The target is a DUF2922 domain-containing protein from Domibacillus.

Target sequence: MAKTLQLQFNTSEGGSASVTIDAPLEPVNAVTVQQAMDAIIASGVFISTTGSFISANKASLIDREVTEIL

Starting nanobody, numbered sequentially along the chain: QVQLQQSGGGLVQAGGSLRLSCAASGRISDNAIDGWFRQAPGKEREFVGGIGRIRGTATYADSVRGRFTISRDDAKATVYLQMNSLKPEDTAVYYCATFEYDRYGDSFTLKPIWGQGTQVTVSS

Folding the sequences together gives this model.
């Protein structure tokens, strides 16, 4: 199963927002992830309902398994 | 479907320069982010630099800052990586990528489009 990388950011008006990448390139490295988050902030592309992204909050690699029962 | 076509790689002596090109085959969202990555033999793919389409501010990995420059020509739907003062350590396959996204409130899901890769070899 492909994993999901979820990046959480603090926003300028005191909120939070997330950017999610499906099937990220592995291995997921903390240094590379921090660089990507910094690039996302610098790009200015993402504007949340609570403003622009100002800092990285956390990053999580999510590994889900789904078994279809019905 | 949009595809990214890369060009401009090759063999160059240390201290030399190359410019890589990454041309999109169709329209990409104005909200997309363009990025450059590289992968040396036996190593993980690493971030080189990125640029947003709206605010055009580029960010670079420390190992290339001051030597590489990202620019964009919107009329040609092309992103460039200008590589100056090349070192043997810069030898790698270079990939461009464009990240479009879907938005649901304050959740953004990236949808990457990757180029095919371009070999850059820097001889000492």
């Amino acid at each position: 199963m492909a994993k999901t990388l979820q990046l959480q950011f603090n926003t300028s008006e005191g909120g939070s927002a997330s950017v999610t990448i499906d099937a990220p390139l592995e291995p997921v490295n903390a240094v590379t992830v921090q660089q990507a988050m910094d690039a996302i902030i610098a790009s200015g592309v993402f504007i949340s309902t609570t403003g622009s992204f100002i800092s990285a909050n956390k990053a999580s690699l999510i590994d889900r398994e789904v078994t279809e029962i019905l | 479907q949009v595809q990214l076509q890369q060009s401009g790689g090759g063999l160059v002596q240390a201290g030399g320069s190359l410019r890589l090109s990454c041309a999109a085959s169709g329209r990409i969202s104005d909200n997309a982010i363009d990025g450059w990555f590289r992968q040396a033999p036996g190593k993980e793919r690493e971030f080189v630099g990125g640029i947003g389409r709206i605010r055009g501010t580029a960010t670079y990995a420390d190992s290339v800052r001051g030597r590489f420059t990202i620019s964009r020509d919107d009329a040609k739907a092309t992103v460039y990586l200008q590589m100056n003062s090349l070192k043997p350590e810069d030898t790698a396959v270079y990939y461009c990528a464009t990240f479009e996204y879907d938005r649901y409130g304050d959740s953004f899901t990236l949808k990457p489009i990757w180029g095919q890769g371009t070999q850059v070899t820097v001889s000492s």

All structures and binding effects here are predictions from modelled interfaces, not measurements.

## Round 1: Y101M/F108Y

The Y101M/F108Y variant is predicted to bind about as well as the starting design, which remains the baseline. Both changes are in CDR3. Met101 lies against the target's Val45 and Phe46, as the tyrosine did. Tyr108 keeps the backbone hydrogen bonds to target Ser18 and Thr20 and the packing against Val19, Phe46 and Phe53, and adds a hydrogen bond to the Ile47 backbone.

The binder's Leu110 and Pro112 also pick up target Asp22, while its Ile33 loses target Ser43. The two changes could each be neutral or could cancel out.

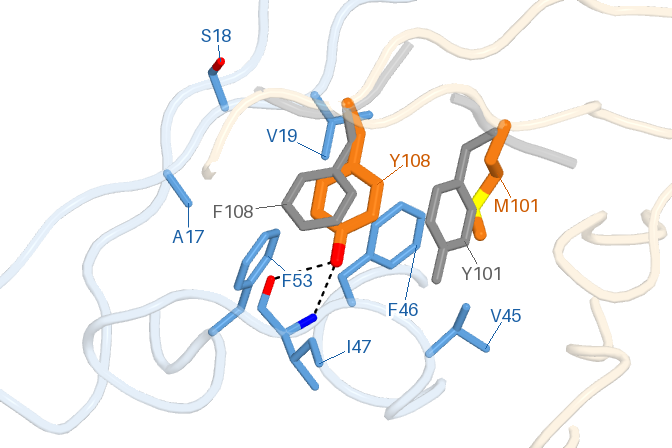
F108Y and Y101M, with old side chains in gray, new ones in orange, and target residues including Val19, Val45, Phe46 and Ile47 in blue. Only one of the repeated predictions is pictured each time, with dashes for its possible hydrogen bonds; the text follows the consensus of the predictions, so the two can differ.

## Round 2: A32L/D106S

A32L/D106S leaves the nanobody a weaker binder in the prediction, with no reliable placement on the target. In the baseline, Ala32 in CDR1 only grazes target Val45. Asp106 in CDR3 does much more: it sits against target Ala17, Ser48 and Thr49, hydrogen bonds to Thr49, and pairs with the Ser18 backbone. A shorter serine may not reach as far, though the bulkier Leu32 could also be responsible. Neither change is kept.

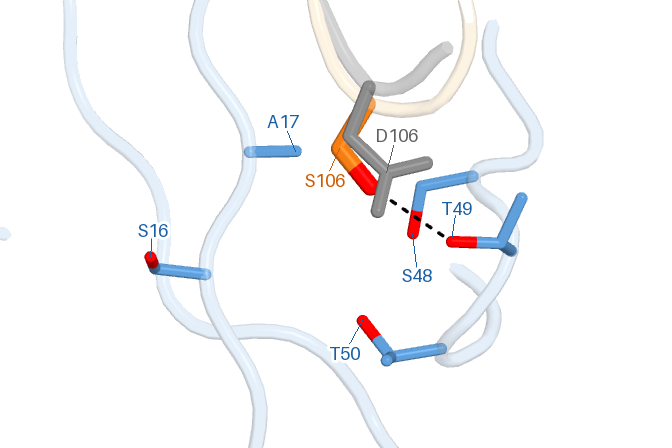
D106S beside target Ser16, Ala17, Ser48, Thr49 and Thr50.

## Round 3: Y101W

With Y101W in place, the binder's hold on the target is expected to tighten. Trp101 meets the same target residues as the tyrosine, Val45 and Phe46, and the binder's Ile33 loses its contact with target Ser43. No new partner explains the gain, but the larger indole may cover this hydrophobic loop better. Y101W joins the baseline.

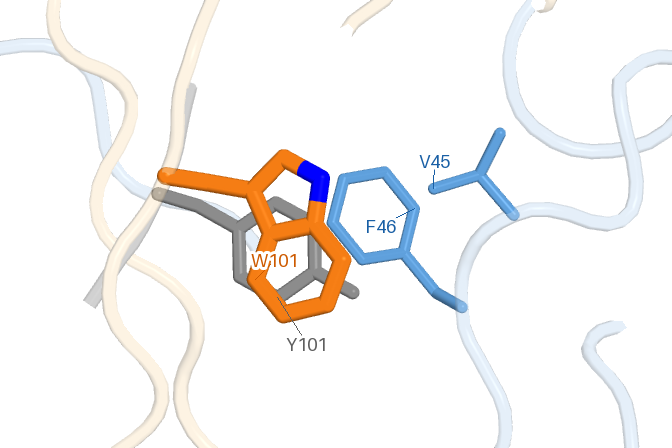
Y101W next to target Val45 and Phe46.

## Round 4: R55F/S107A/F108K

Next is R55F/S107A/F108K, and modelled binding drops sharply. No dependable complex emerges, so the baseline's contacts are the only guide. Arg55 in CDR2 just brushes target Ser43 and Gly44, Ser107 hydrogen bonds to target Ser18, and Phe108 sits among target Val19, Phe46 and Phe53.

Putting a charged lysine into that nonpolar cluster is the likeliest problem, although Ala107 also gives up a hydroxyl and no change is tested alone. The baseline stands.

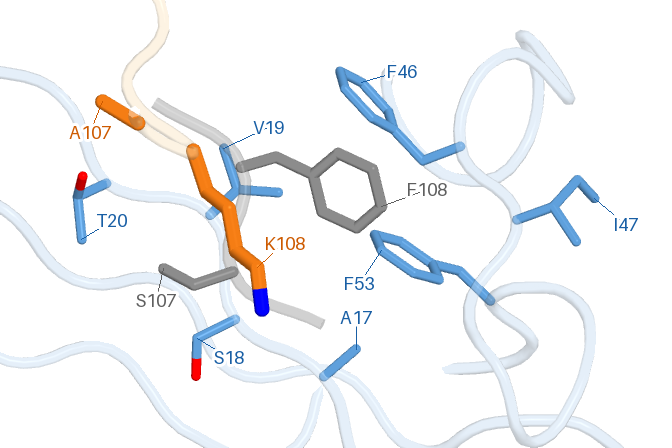
F108K and S107A, with target Ser18, Val19, Phe46 and Phe53 among the residues shown.

## Round 5: I54K/T109F

After I54K/T109F, the modelled interface is plausibly more stable. Thr109 in CDR3 hardly reaches target Thr20, whereas Phe109 rests against it. Threonine's methyl group gives a ring something to pack on, even on a fairly polar strand surface.

Position 54 in CDR2 has no consistent target contact as either isoleucine or lysine. Nearby, though, binder Arg55 now lies against target Val45 and Ile47, and binder Thr57 pairs its backbone with that of target Ser43. Framework Phe47 loses target Gln35. Either change could contribute, and both are carried forward.

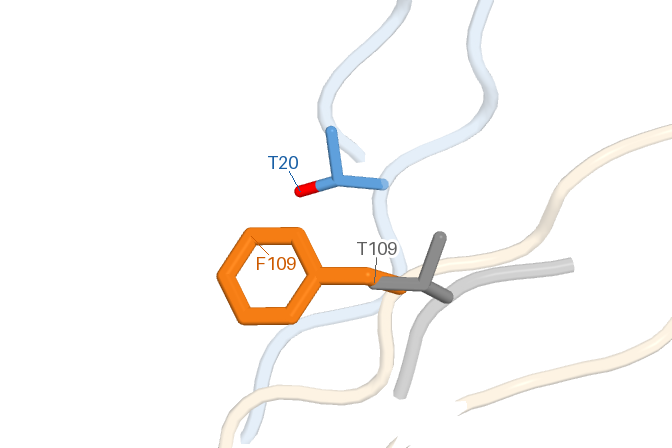
T109F beside target Thr20.

## Round 6: W101F/R103E/F109T

The W101F/R103E/F109T variant is expected to bind more weakly than the baseline. Phe101 still covers target Phe46 and also reaches Val45, so the visible losses lie elsewhere. Arg103 donates a hydrogen bond to the target's Ile47 backbone, which glutamate cannot replace, and Thr109 gives up the ring's packing on target Thr20.

Binder Asp106 also loses target Ser48, and binder Leu110 its backbone bond to target Asp22. This suggests a generally looser CDR3, and the set is dropped.

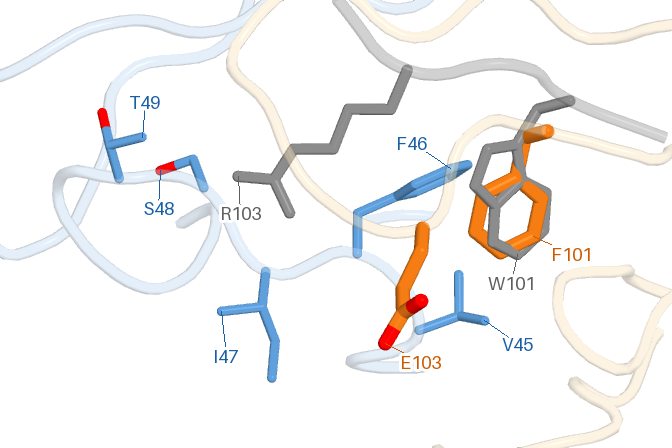
W101F and R103E along the target stretch from Val45 to Thr49.

## Round 7: D106A

D106A alone makes the nanobody a weaker predicted binder. Ala106 retains the backbone pairing with target Ser18 but loses the packing on Ala17, Ser48 and Thr49 and the hydrogen bonds to Thr49. Binder Arg103 also lets go of target Ile47, and a new bond from framework Glu44 to target Asn29 does not compensate.

The aspartate appears to tie the target's strand and neighbouring loop to CDR3, a job that a methyl group cannot do. Asp106 stays.

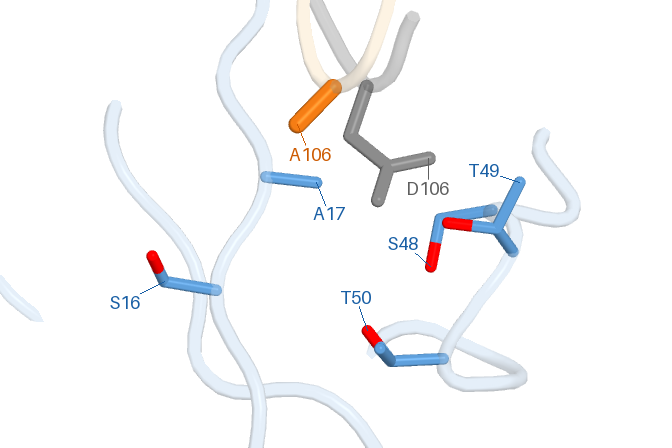
D106A with target Ser16, Ala17, Ser48, Thr49 and Thr50.

## Round 8: W101Y

With W101Y, the binder's computed grip stays about the same. Either ring lies against target Phe46, and no other contacts shift. Tryptophan's advantage in round 3 therefore seems to depend on context, since it is no longer evident with Lys54 and Phe109 present. The baseline keeps Trp101.

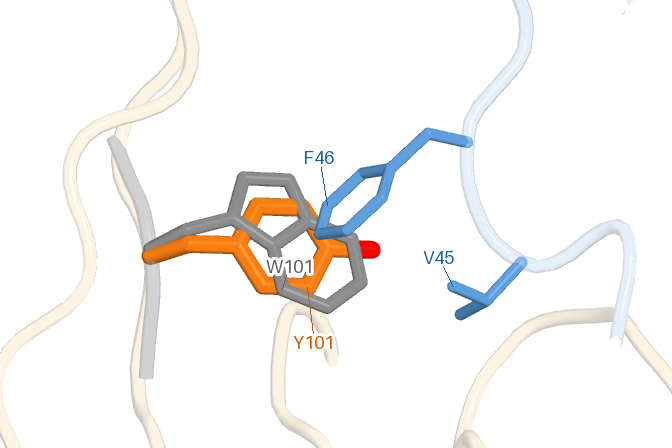
W101Y beside target Val45 and Phe46.

## Round 9: D106A/L110Y

On trying D106A/L110Y, binding falls steeply according to the model, which cannot place the binder with confidence. In the baseline, Leu110 fits against target Val19, Ile21 and Phe46 while its backbone bonds to Thr20 and Asp22.

D106A alone is less damaging on this same baseline, so L110Y probably adds a penalty of its own. A long, rigid tyrosine may not fit the leucine's space without disturbing the backbone pairing. Both changes are discarded.

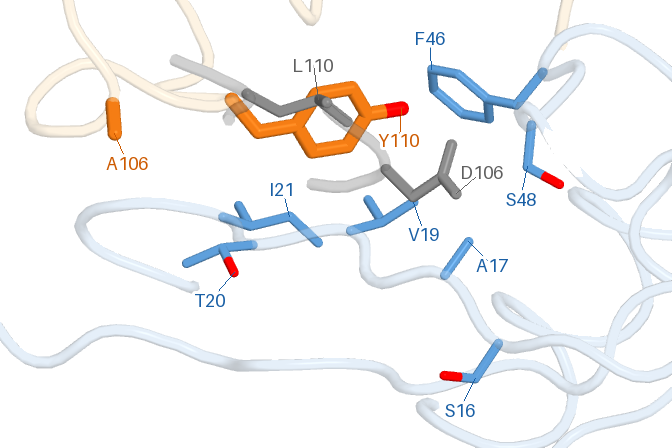
L110Y and D106A, with the variant laid onto the earlier design's pose near target Ala17, Val19, Ile21, Phe46 and Ser48.

## Round 10: T57Y/W101H/F108Y

The interface after T57Y/W101H/F108Y is predicted to be far less stable. Tyr57 loses the backbone bond to target Ser43 and only skims that residue and Ala42. The rest of CDR2 suffers too, with Arg55 leaving target Val45 and Ile47, and Thr59 leaving Ser43. Framework contacts gained at target Asn29 and Gln35 do not make up for it.

Tyr108 makes the same contacts as in round 1, which points suspicion at the other changes. Tyr57 may be too bulky for the end of the target helix, and His101, though still on target Phe46, offers less nonpolar surface. The baseline is unchanged.

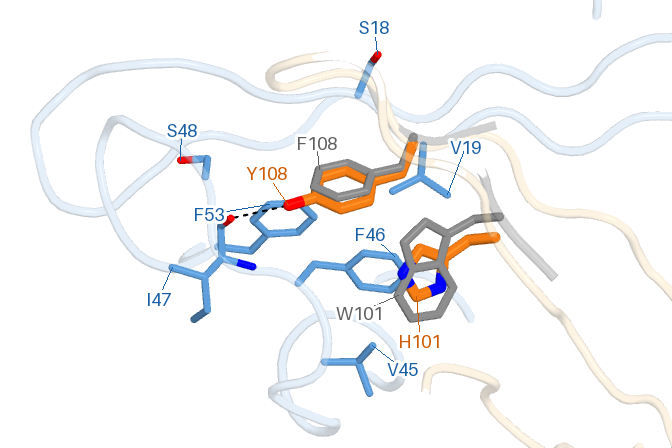
F108Y and W101H among target residues including Val19, Val45, Phe46, Ile47 and Phe53.

## Round 11: T57I/F108Y/K111R

The T57I/F108Y/K111R variant is predicted to bind more strongly than the baseline. Ile57, branched like threonine but more hydrophobic, keeps the backbone bond to target Ser43 and adds packing there. Tyr108 stays on target Val19 and Phe46, trades Phe53 for Ile47, and hydrogen bonds to the Ile47 backbone, presumably through its hydroxyl.

Binder Arg103 loses its own bond to that backbone, while framework Glu44 gains one to target Asn29. Arg111, like the lysine before it, scarcely meets target Asp22. The contacts favor positions 57 and 108 as the explanation without separating them, and all three changes enter the baseline.

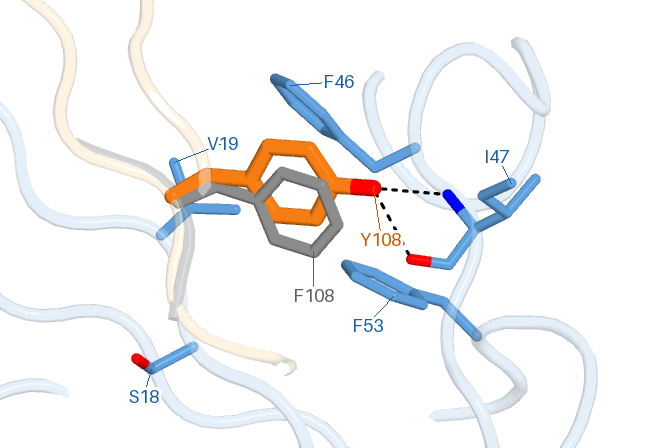
F108Y with target Ser18, Val19, Phe46, Ile47 and Phe53.

## Round 12: T59W/W101A/D106H

T59W/W101A/D106H leaves a much weaker binder by prediction, with no convincing bound arrangement. Each change could hurt. Thr59 sits against Ala42 and Ser43 of the target helix, where tryptophan may be too large. Ala101 removes the ring covering target Phe46, and His106 replaces the carboxylate suited to target Thr49. Their shares cannot be told apart, and none is kept.

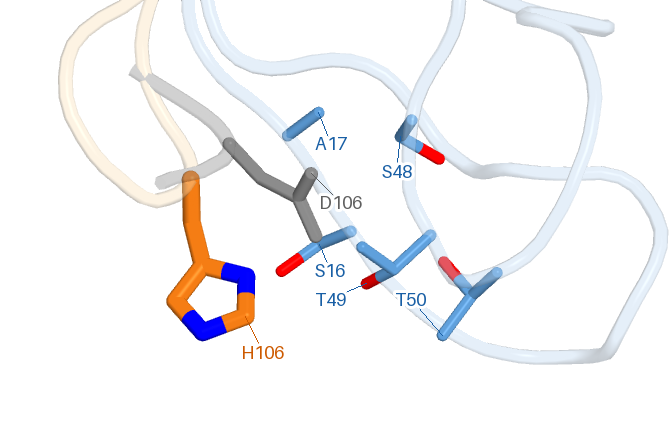
D106H near target Ser16, Ala17, Ser48, Thr49 and Thr50.

## Round 13: F109T

With F109T, the binder's hold is expected to loosen. Thr109 makes only glancing contact with target Thr20 and Asp22, and binder Pro112 comes off Asp22, although framework Glu44 gains packing on target Asn29. This single reversal supports a contribution from Phe109 itself, probably through covering Thr20, which round 5 could not isolate. Phe109 is retained.

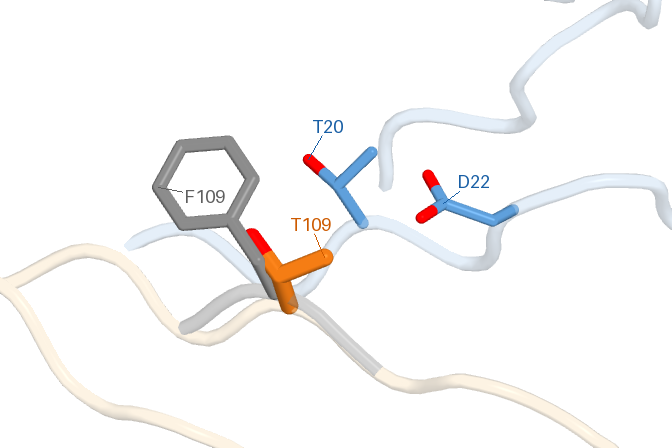
F109T beside target Thr20 and Asp22.

## Round 14: G56L

G56L comes next, and computed binding drops a long way. Gly56 in CDR2 lightly touches target Ser43, Gly44 and Val45, but Leu56 finds no lasting contact. Binder Arg55 loses target Val45 and Ile47, and binder Ile33 loses target Phe46. New packing on target Ile21, Asn29 and Phe53 does not offset this.

Glycine probably allows a close approach or a backbone turn that leucine cannot, so a residue can matter while making little contact itself. Gly56 stays.

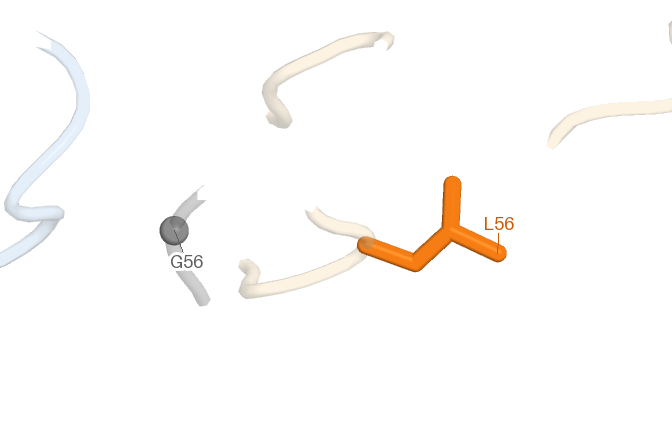
G56L, with the old binder laid onto the new pose and no target residue close enough to be drawn.

## Round 15: Y108F/F109T

After Y108F/F109T, the modelled interface looks much less stable. Phe108 preserves the strand pairing but packs against target Phe53 instead of Ile47 and loses the bond to the Ile47 backbone, which binder Arg103 takes up again. Thr109 gives up the packing on target Thr20, and binder Pro112 loses target Asp22.

The setback is larger than with F109T alone, suggesting that the Tyr108 hydroxyl is useful, at least alongside Thr109. Neither reversal is kept.

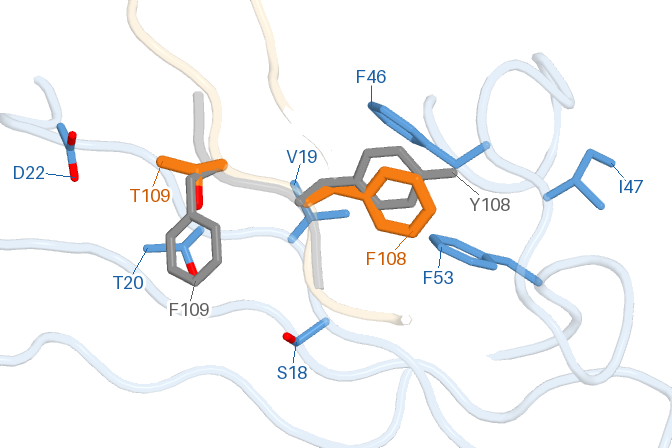
Y108F and F109T with target residues including Val19, Thr20, Asp22, Ile47 and Phe53.

## Round 16: R103E/Y108F

The R103E/Y108F variant is predicted to bind more weakly than the baseline. Phe108 again loses both the packing and the hydrogen bond at target Ile47. Arg103 only brushes target Ile47, Ser48 and Thr49 in this baseline, and Glu103 has no stable contact, so neither position now bonds to the Ile47 backbone. The missing hydroxyl is a reasonable explanation, though the charge reversal may contribute. The baseline stands.

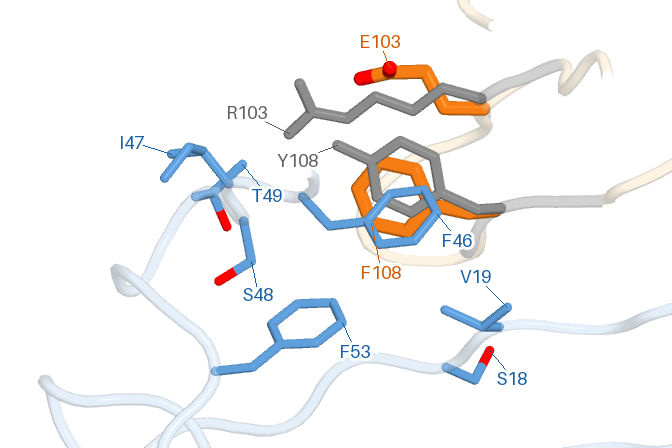
Y108F and R103E near target Val19, Phe46, Ile47, Ser48, Thr49 and Phe53.

## The best design and what the target wants

The best design is the one from round 11, carrying I54K/T57I/Y101W/F108Y/T109F/K111R. It is predicted to bind far better than the starting nanobody, and its interface is modelled with confidence.

Final sequence: QVQLQQSGGGLVQAGGSLRLSCAASGRISDNAIDGWFRQAPGKEREFVGGIGRKRGIATYADSVRGRFTISRDDAKATVYLQMNSLKPEDTAVYYCATFEWDRYGDSYFLRPIWGQGTQVTVSS

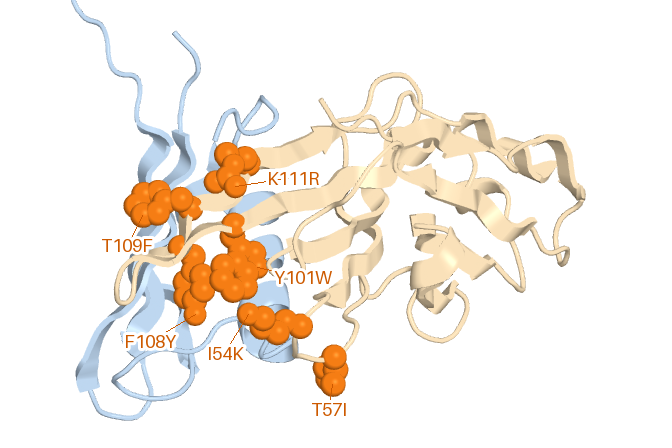
The whole final complex, with the target in pale blue, the binder in pale orange and side chains that differ from the start as orange spheres.

The predictions favor a CDR3 that pairs its backbone with the target strand at Ser18, Thr20 and Asp22, with side chains reinforcing that pairing. They favor aspartate at binder position 106 for target Thr49, and tyrosine at 108 to pack against target Val19 and Phe46 while bonding to the Ile47 backbone. Phenylalanine at 109 covers target Thr20, and leucine at 110 fits against target Val19, Ile21 and Phe46. Position 101 does well with a large aromatic over target Phe46, whether tryptophan or, in some backgrounds, tyrosine.

In CDR2, the favored arrangement keeps Gly56, with Arg55 on target Val45 and Ile47 and the modest, branched Ile57 and Thr59 at the end of the target helix. Binder Lys54 and Arg111 come along without any demonstrated benefit of their own.

The clearest things to avoid are leucine at 56 and trimming Asp106 or Phe109, each of which lowers predicted binding alone. Combined changes also argue, less directly, against lysine at 108, glutamate at 103, small or polar residues at 101, and bulky aromatics at 57, 59 or 110.